# Substitutions in an antibody Fv against a cupin domain

The binder covered a patch of loops and a few adjoining strand residues on a cupin type-2 domain-containing protein from Acetobacteraceae. This surface mixed prolines, valines and exposed backbone with histidines and charged side chains. All structures were computed, so every effect on binding described here is a prediction rather than a measurement.

Target sequence: MSASRTLPPSARPFTRSAEAETTVITAVEGRPLPGPVRLRTLAVTPSMVFVETTFAPGVGSPPHSHADHDSIVYVVRGRMRVTIGGETWEAGPGDAFQHLPGVVHHMEALEETVTVEVKSPPVRTW

Starting Fv: VH: QVQLQESGPGLVKPSETLSLTCTVSGGSITGIALTWIRQPPGKGLEWIGYIILGRYTNYNPSLKSRVTISVDTSKSQFSLKLSSVTAADTAVYYCATSGDEDDPFVSVFRVWGHGTTVTVSS VL: DIQMTQSPSSVSASVGDRVTITCRASQGIDFVLAWYQQKPGKAPKLLIYAADILESGVPSRFSGSGSGTDFTLTISSLQPEDFATYYCQQGWSTSITFGQGTKVEIK

Structure prediction before any mutation:
Amino acid sequence: MSASRTLPPSARPFTRSAEAETTVITAVEGRPLPGPVRLRTLAVTPSMVFVETTFAPGVGSPPHSHADHDSIVYVVRGRMRVTIGGETWEAGPGDAFQHLPGVVHHMEALEETVTVEVKSPPVRTW
Amino acid sequence: QVQLQESGPGLVKPSETLSLTCTVSGGSITGIALTWIRQPPGKGLEWIGYIILGRYTNYNPSLKSRVTISVDTSKSQFSLKLSSVTAADTAVYYCATSGDEDDPFVSVFRVWGHGTTVTVSS
Amino acid sequence: DIQMTQSPSSVSASVGDRVTITCRASQGIDFVLAWYQQKPGKAPKLLIYAADILESGVPSRFSGSGSGTDFTLTISSLQPEDFATYYCQQGWSTSITFGQGTKVEIK
């Protein structure tokens, strides 16, 4: 196995929102983003990582895929154009989608958008 | 450096199952797409399918009903089974893998085996 | 399935010539396109991925361009070792497809 990008588990079972560290990220899976994205790691277990991401209008991820994890995304607020496996949807609050290994996916916020995402295993993609 | 080698019978009778194995050396078989691609004589390349993490499969829709790709991690091997073969399945069969995590797409086949010829004949 | 159509099917060229091969997708694939070189009796070799990124170790005379549906592979000055068949390949959809190939031959 190559050098691990696995995140260490959270030290405590509870995370207060005010104490979650915000990271501004400029790349995902090694690819530059069209603009900065705010990311907060909310929780990490040995099996998964839970993150919150805030996208400004027009910001998202370029087309890419990954082979080392599965993930599910849920839209908390806003509106996002998502393309998965060559098909496109507009996702709003309460909508969910998945990024299976090998499937090319891409998204773009149509307005300020907040998502939460679970990745398994708990890998750092940023 | 990852290396791939195909093995299996070169002759298969019509209606039987073609079975090939790809041995992976020089690297991990996790976190990459373990892929089969074939090339009929004098023709182009045809993607058969891949498996990721031992269970996430994608297969060519035209072959899907006859294809199984599986992994044996303890032997660092993955396999292809193609059932109910006909003369149209005669080809050179390649195993291939995606690049590492630096690649933007797992559907980029950076490492290839040498290929093995399978003839379907009575 | 996304159909990938290459042009021309073959080209006869001399050492030093500029060679251009085109690949057209039946629907938009953004930049999710790769080019491979294959010599007789050998496995394909990746040349270019993500439409225009040169694979490590591939000579700089190879270049790729395009996005959407129309893509081009260019060999700026053909060398003796470049006589081969070239394939484009999309990875945009879950059903991966290759072009039918373009054979580059000695004139």

Residues are numbered sequentially along each chain, not by an antibody scheme. In the starting model, CDR-H3 lay along target P63 to A67 and reached G102 and V104. CDR-H2 met target A67, D68, D70, P101 and G102, while VL gathered around target P63, G86 and V104. Each mutant was built on and compared with the baseline, the best design up to that point.

## Mutant 1: VH P104L and F105W

VH P104L with F105W likely made the Fv a looser binder than the starting baseline. VH L104 kept the backbone hydrogen bond with target S65 but lost the proline's contact with target R31. VH F105 had rested against target P63, H64 and V104, whereas tryptophan only grazed P63 and S65, and VL W92 also lost target V104. The larger ring may have fitted poorly, although either substitution could have been responsible. Both were dropped.

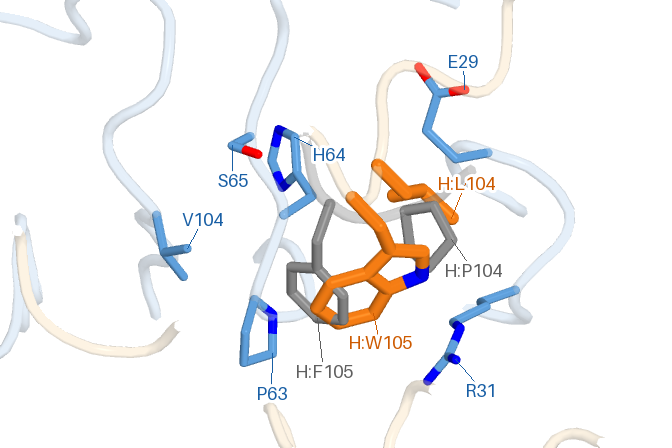
VH P104L and F105W near target R31, P63, H64, S65 and V104, with old side chains in gray, new ones in orange and target residues in blue. Here and below, any dashes link polar atoms that lie close in one sampled model; the text counts only contacts that most of the models share.

## Mutant 2: VL G91P

With VL G91P, the Fv was predicted to grip the target better. Glycine and proline alike only brushed target V104 from this CDR-L3 position. VH Y50 gained packing against target G102, but it had also done so in the weaker first mutant, so the contacts did not readily explain the gain. Proline restricts the backbone and may have steadied the loop. This mutant became the baseline.

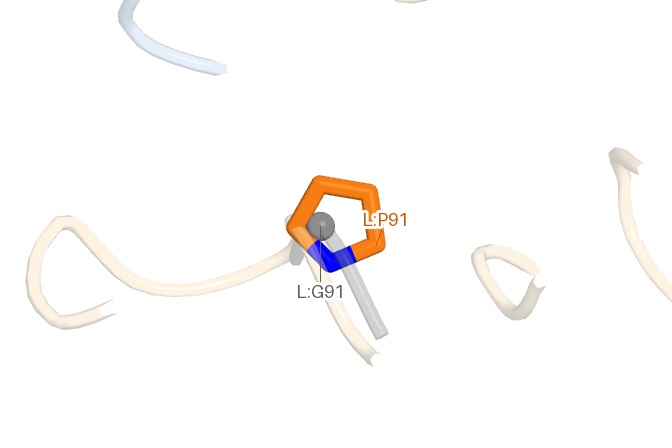
VL G91P, with no target residue near enough to be drawn.

## Mutant 3: VH Y56H

VH Y56H hindered predicted binding. The CDR-H2 tyrosine had lain against target D70 and P101 and hydrogen-bonded to D70, while histidine retained only P101, probably because it was too short to reach the carboxylate. VH R55 gained contact with target D68 and P101, but VH Y50 and L53 lost their packing against target G102 and D68, respectively. Tyrosine was kept.

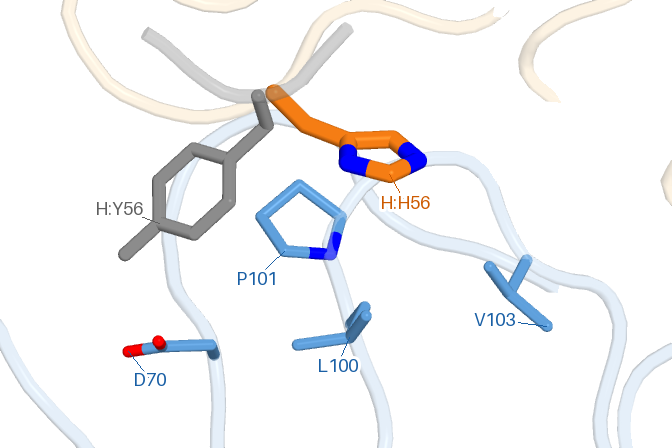
VH Y56H beside target D70, L100, P101 and V103.

## Mutant 4: VH G31W

With VH G31W in place, interaction with the target was expected to be disfavoured. The CDR-H1 glycine had scarcely reached target A67. Tryptophan settled against target M1 and D68, while VH L53 lost its own contact with D68, suggesting that the added bulk displaced existing packing. The baseline stood.

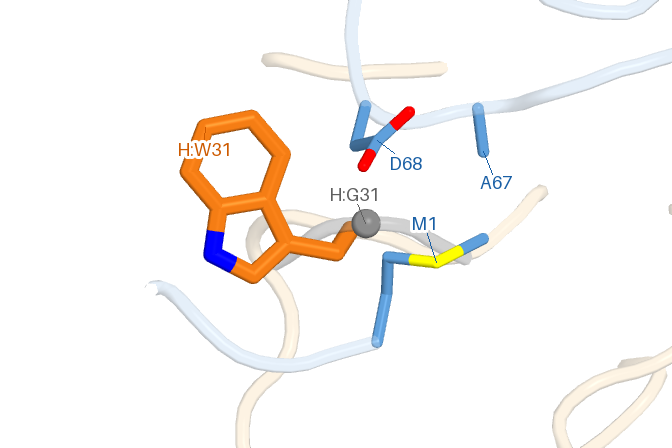
VH G31W with target M1, A67 and D68.

## Mutant 5: VH E101Y and F105Y

Following VH E101Y and F105Y, modelled binding was reduced. VH E101 had no consistent partner in the baseline, and its replacement leaned on target R5. VH Y105 hydrogen-bonded to the backbone of target P63 but gave up the phenylalanine's packing against P63, H64 and V104. A polar bond may have been a poor exchange for that snug fit, though the substitutions were not separated. Neither was retained.

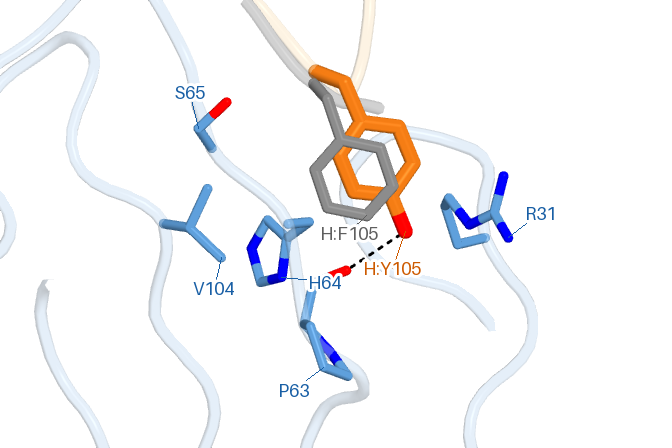
VH F105Y among target R31, P63, H64, S65 and V104.

## Mutant 6: VH G31L and VL D30E

Predicted affinity after VH G31L and VL D30E was lower. VH L31 reached target M1, and the longer acid at VL 30 traded contact with target P63 for a hydrogen bond to target H106. At target S65, VH P104 gained a backbone hydrogen bond while VH V106 lost its packing. These mixed changes pointed to no single cause, and the pair was discarded.

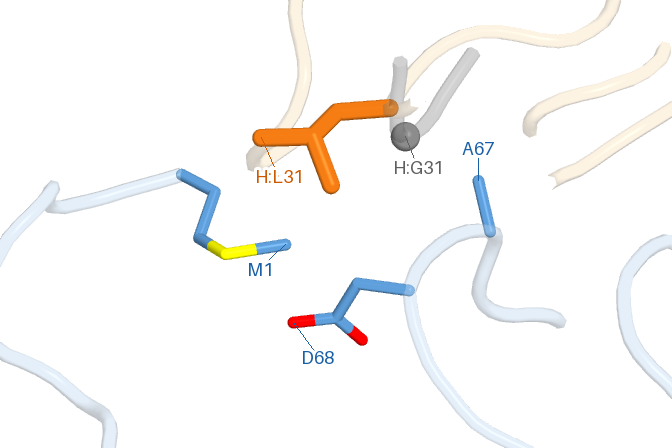
VH G31L near target M1, A67 and D68.

## Mutant 7: VH Y50S and V106Q

VH Y50S with V106Q likely made the Fv a far looser binder than the baseline. VH Y50 had pressed against target G102 and hydrogen-bonded to its backbone, whereas the short serine made no lasting contact. VH Q106 kept the backbone hydrogen bond to target S65 and contact with H66 and A67, but lost the valine's packing against S65 and G102. VH F105 also left target V104. Together, the substitutions appeared to loosen the hold on the target loop carrying G102 and V104, and both were rejected.

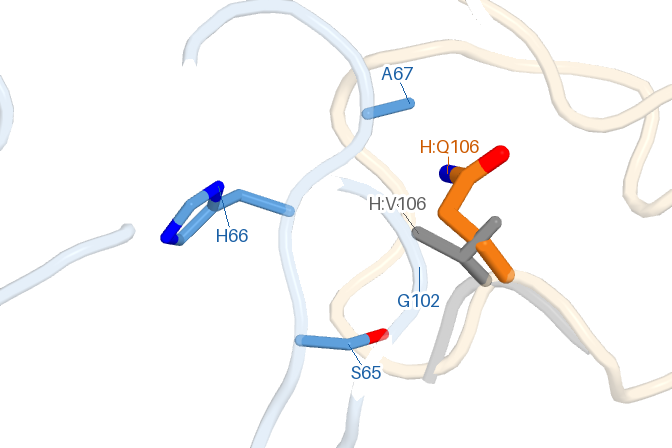
VH V106Q with target S65, H66, A67 and G102.

## Mutant 8: VH V106Q

With VH V106Q alone, the Fv was predicted to grip the target worse. Valine had nestled among target S65, H66, A67 and G102, but glutamine merely skimmed S65, suggesting that a long polar side chain did not suit this site. VH F105 again lost target V104, while VH E101 picked up target M1. The penalty was smaller than in the preceding double mutant, implying that VH Y50S had added to the damage there. Valine stayed.

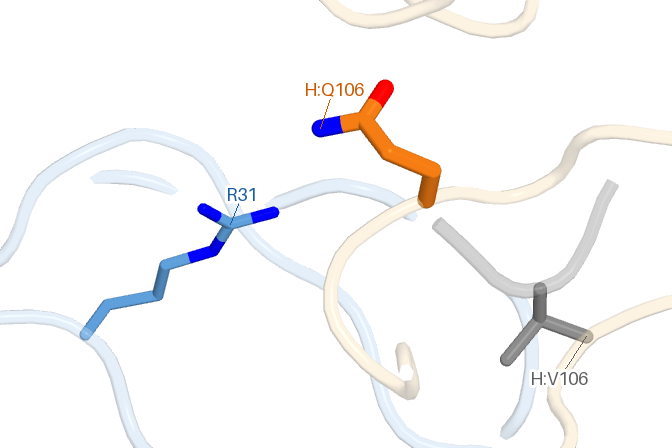
VH V106Q and target R31, with the old binder superimposed on the new pose.

## Mutant 9: VH D103N

VH D103N was binding-neutral in the prediction. The CDR-H3 aspartate had only a glancing contact with target S65 and asparagine had no stable partner, so the charge seemed dispensable. A new main-chain hydrogen bond between VL W92 and target G86 brought no evident benefit, and the baseline was retained.

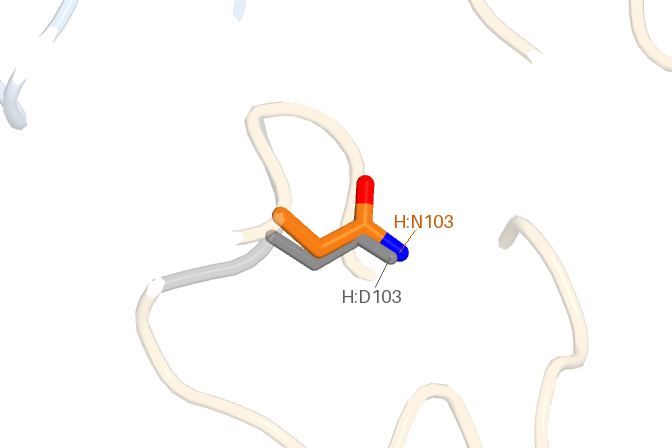
VH D103N, with no target residue close enough to appear.

## Mutant 10: VL F31M

Under VL F31M, interaction with the target was expected to be essentially unaffected. Methionine lay against target P63 as phenylalanine had, suggesting that this CDR-L1 contact did not need an aromatic ring. The main-chain bond between VL W92 and target G86 appeared again. The substitution was not carried forward.

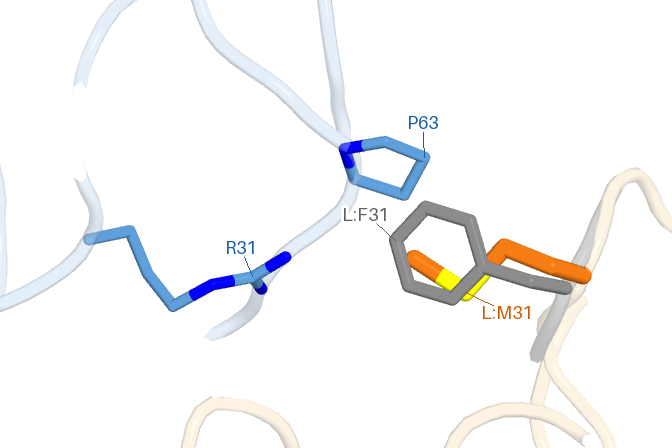
VL F31M beside target R31 and P63.

## Mutant 11: VL W92S

Following VL W92S, computed binding was greatly reduced. In the baseline, this CDR-L3 tryptophan spanned target P63, T83, G86, V104 and H106. Serine offered only a main-chain hydrogen bond with target G86, and VL T94 lost target V103 as well. So small a side chain probably could not replace the broad face of the indole, and the mutant was set aside.

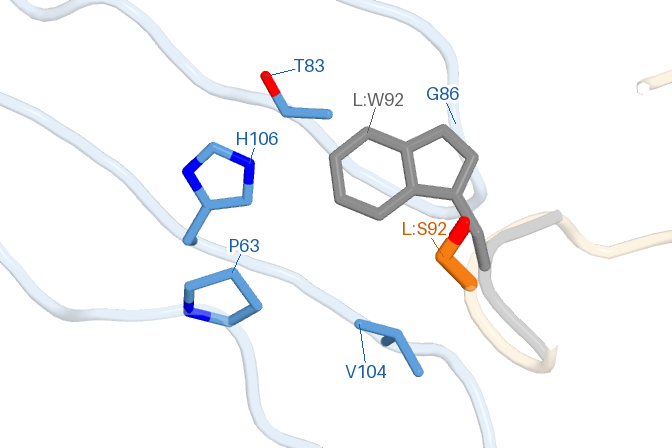
VL W92S with target P63, T83, G86, V104 and H106.

## Mutant 12: VH G31E and L53H

Modelled affinity fell after VH G31E and L53H. VH E31 touched target M1, while VH H53 exchanged the leucine's packing against target D68 for a hydrogen bond to the backbone of target A67. As in mutant 6, VH P104 gained a bond to target S65 and VH V106 lost packing there. Every mutant that replaced VH G31 fared worse, hinting that glycine suited this spot, although only tryptophan was tried alone. The baseline was unchanged.

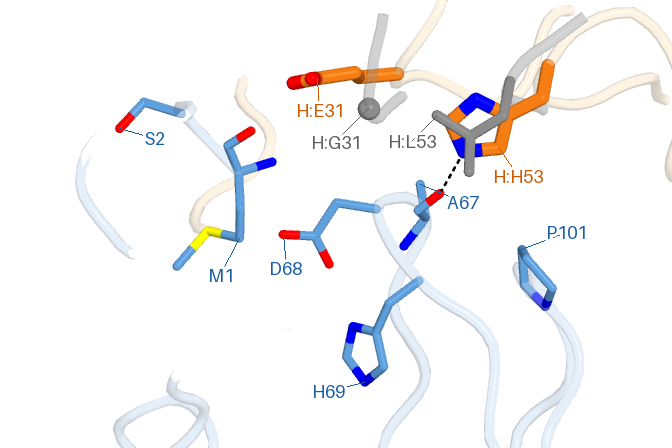
VH G31E and L53H near target M1, A67, D68 and P101.

## Mutant 13: VH V106P

VH V106P likely made the Fv a looser binder. Proline still sat against target S65, H66 and A67, but lost G102 and the backbone hydrogen bond to S65, plausibly because it has no amide hydrogen to donate. VH P104 gained target E29 and a bond to S65, while VH F105 gained target R31 but lost V104. Valine was again kept.

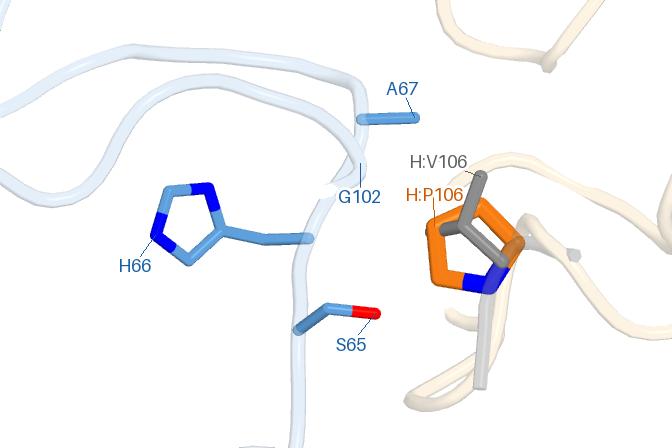
VH V106P among target S65, H66, A67 and G102.

## Mutant 14: VL F31D and W92Y

With VL F31D and W92Y, the Fv was predicted to grip the target better. VL D31 gave up packing against target P63 and formed a salt bridge with target R31. VL Y92 contacted less of the target than tryptophan had, but stayed against G86 and H106 and added a hydrogen bond to H106. VH F105 also gained target R31, and VH P104 gained a backbone hydrogen bond to target S65. Well-matched polar partners may have outweighed the lost packing, though neither substitution could be credited alone. The pair joined VL G91P in the baseline.

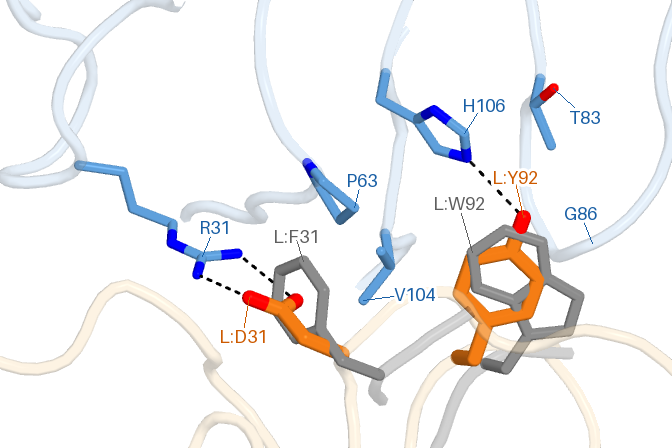
VL F31D and W92Y with target R31, P63, G86 and H106.

## Mutant 15: VH Y56L and VL P91W

VH Y56L with VL P91W severely hindered predicted binding. Like histidine earlier, leucine at VH 56 kept target P101 but lost D70. VL W91 lay against target G102 and V104 and hydrogen-bonded to the G102 backbone, while VL V32 and Y92 also gained contacts. However, VH P104 lost target R31 and its hydrogen bonds with S65. The tryptophan may have crowded CDR-H3, compounding the loss at target D70, but the effects were not separated. Neither substitution was adopted.

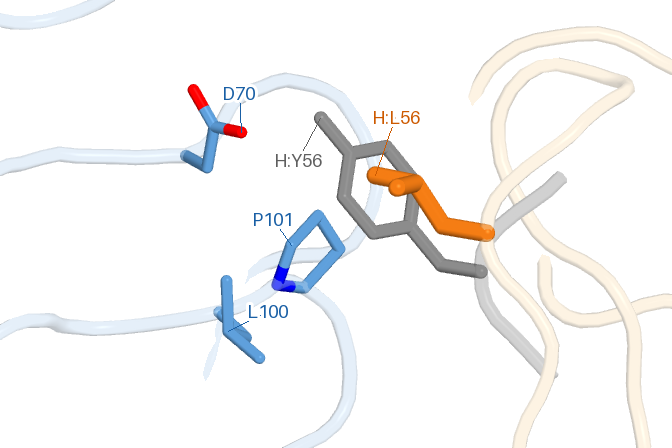
VH Y56L beside target D70, L100 and P101.

## The resulting design and the target's preferences

The best design was mutant 14, which carried VL F31D, G91P and W92Y with an unchanged VH. It was predicted to bind far better than the starting Fv, and its interface was modelled with confidence.

Final Fv: VH: QVQLQESGPGLVKPSETLSLTCTVSGGSITGIALTWIRQPPGKGLEWIGYIILGRYTNYNPSLKSRVTISVDTSKSQFSLKLSSVTAADTAVYYCATSGDEDDPFVSVFRVWGHGTTVTVSS VL: DIQMTQSPSSVSASVGDRVTITCRASQGIDDVLAWYQQKPGKAPKLLIYAADILESGVPSRFSGSGSGTDFTLTISSLQPEDFATYYCQQPYSTSITFGQGTKVEIK

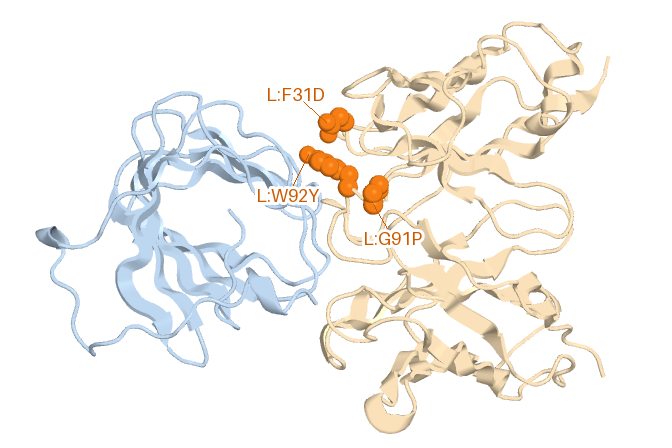
The whole final complex, with the target in pale blue, the binder in pale orange and the side chains of VL F31D, G91P and W92Y as orange spheres.

The predictions favoured a nonpolar CDR-H3 core, with VH P104 against target R31, the plain aromatic ring of VH F105 over target P63, H64 and V104, and compact VH V106 beside target H66, A67 and G102. Backbone hydrogen bonds tied this core to target S65. Tyrosines at VH 50 and 56 supplied both packing and the reach to hydrogen-bond with target G102 and D70. In VL, the predictions favoured proline at 91 and, as a pair, an acid at 31 facing target R31 and a hydrogen-bonding aromatic at 92 facing target H106.

They disfavoured shrinking VL 92 to serine, replacing either CDR-H2 tyrosine, adding bulk at VH 31, and altering VH 104 to 106. New contacts, especially with the target's N-terminus, were not enough to improve predicted binding when this core or its CDR-H2 support was disturbed.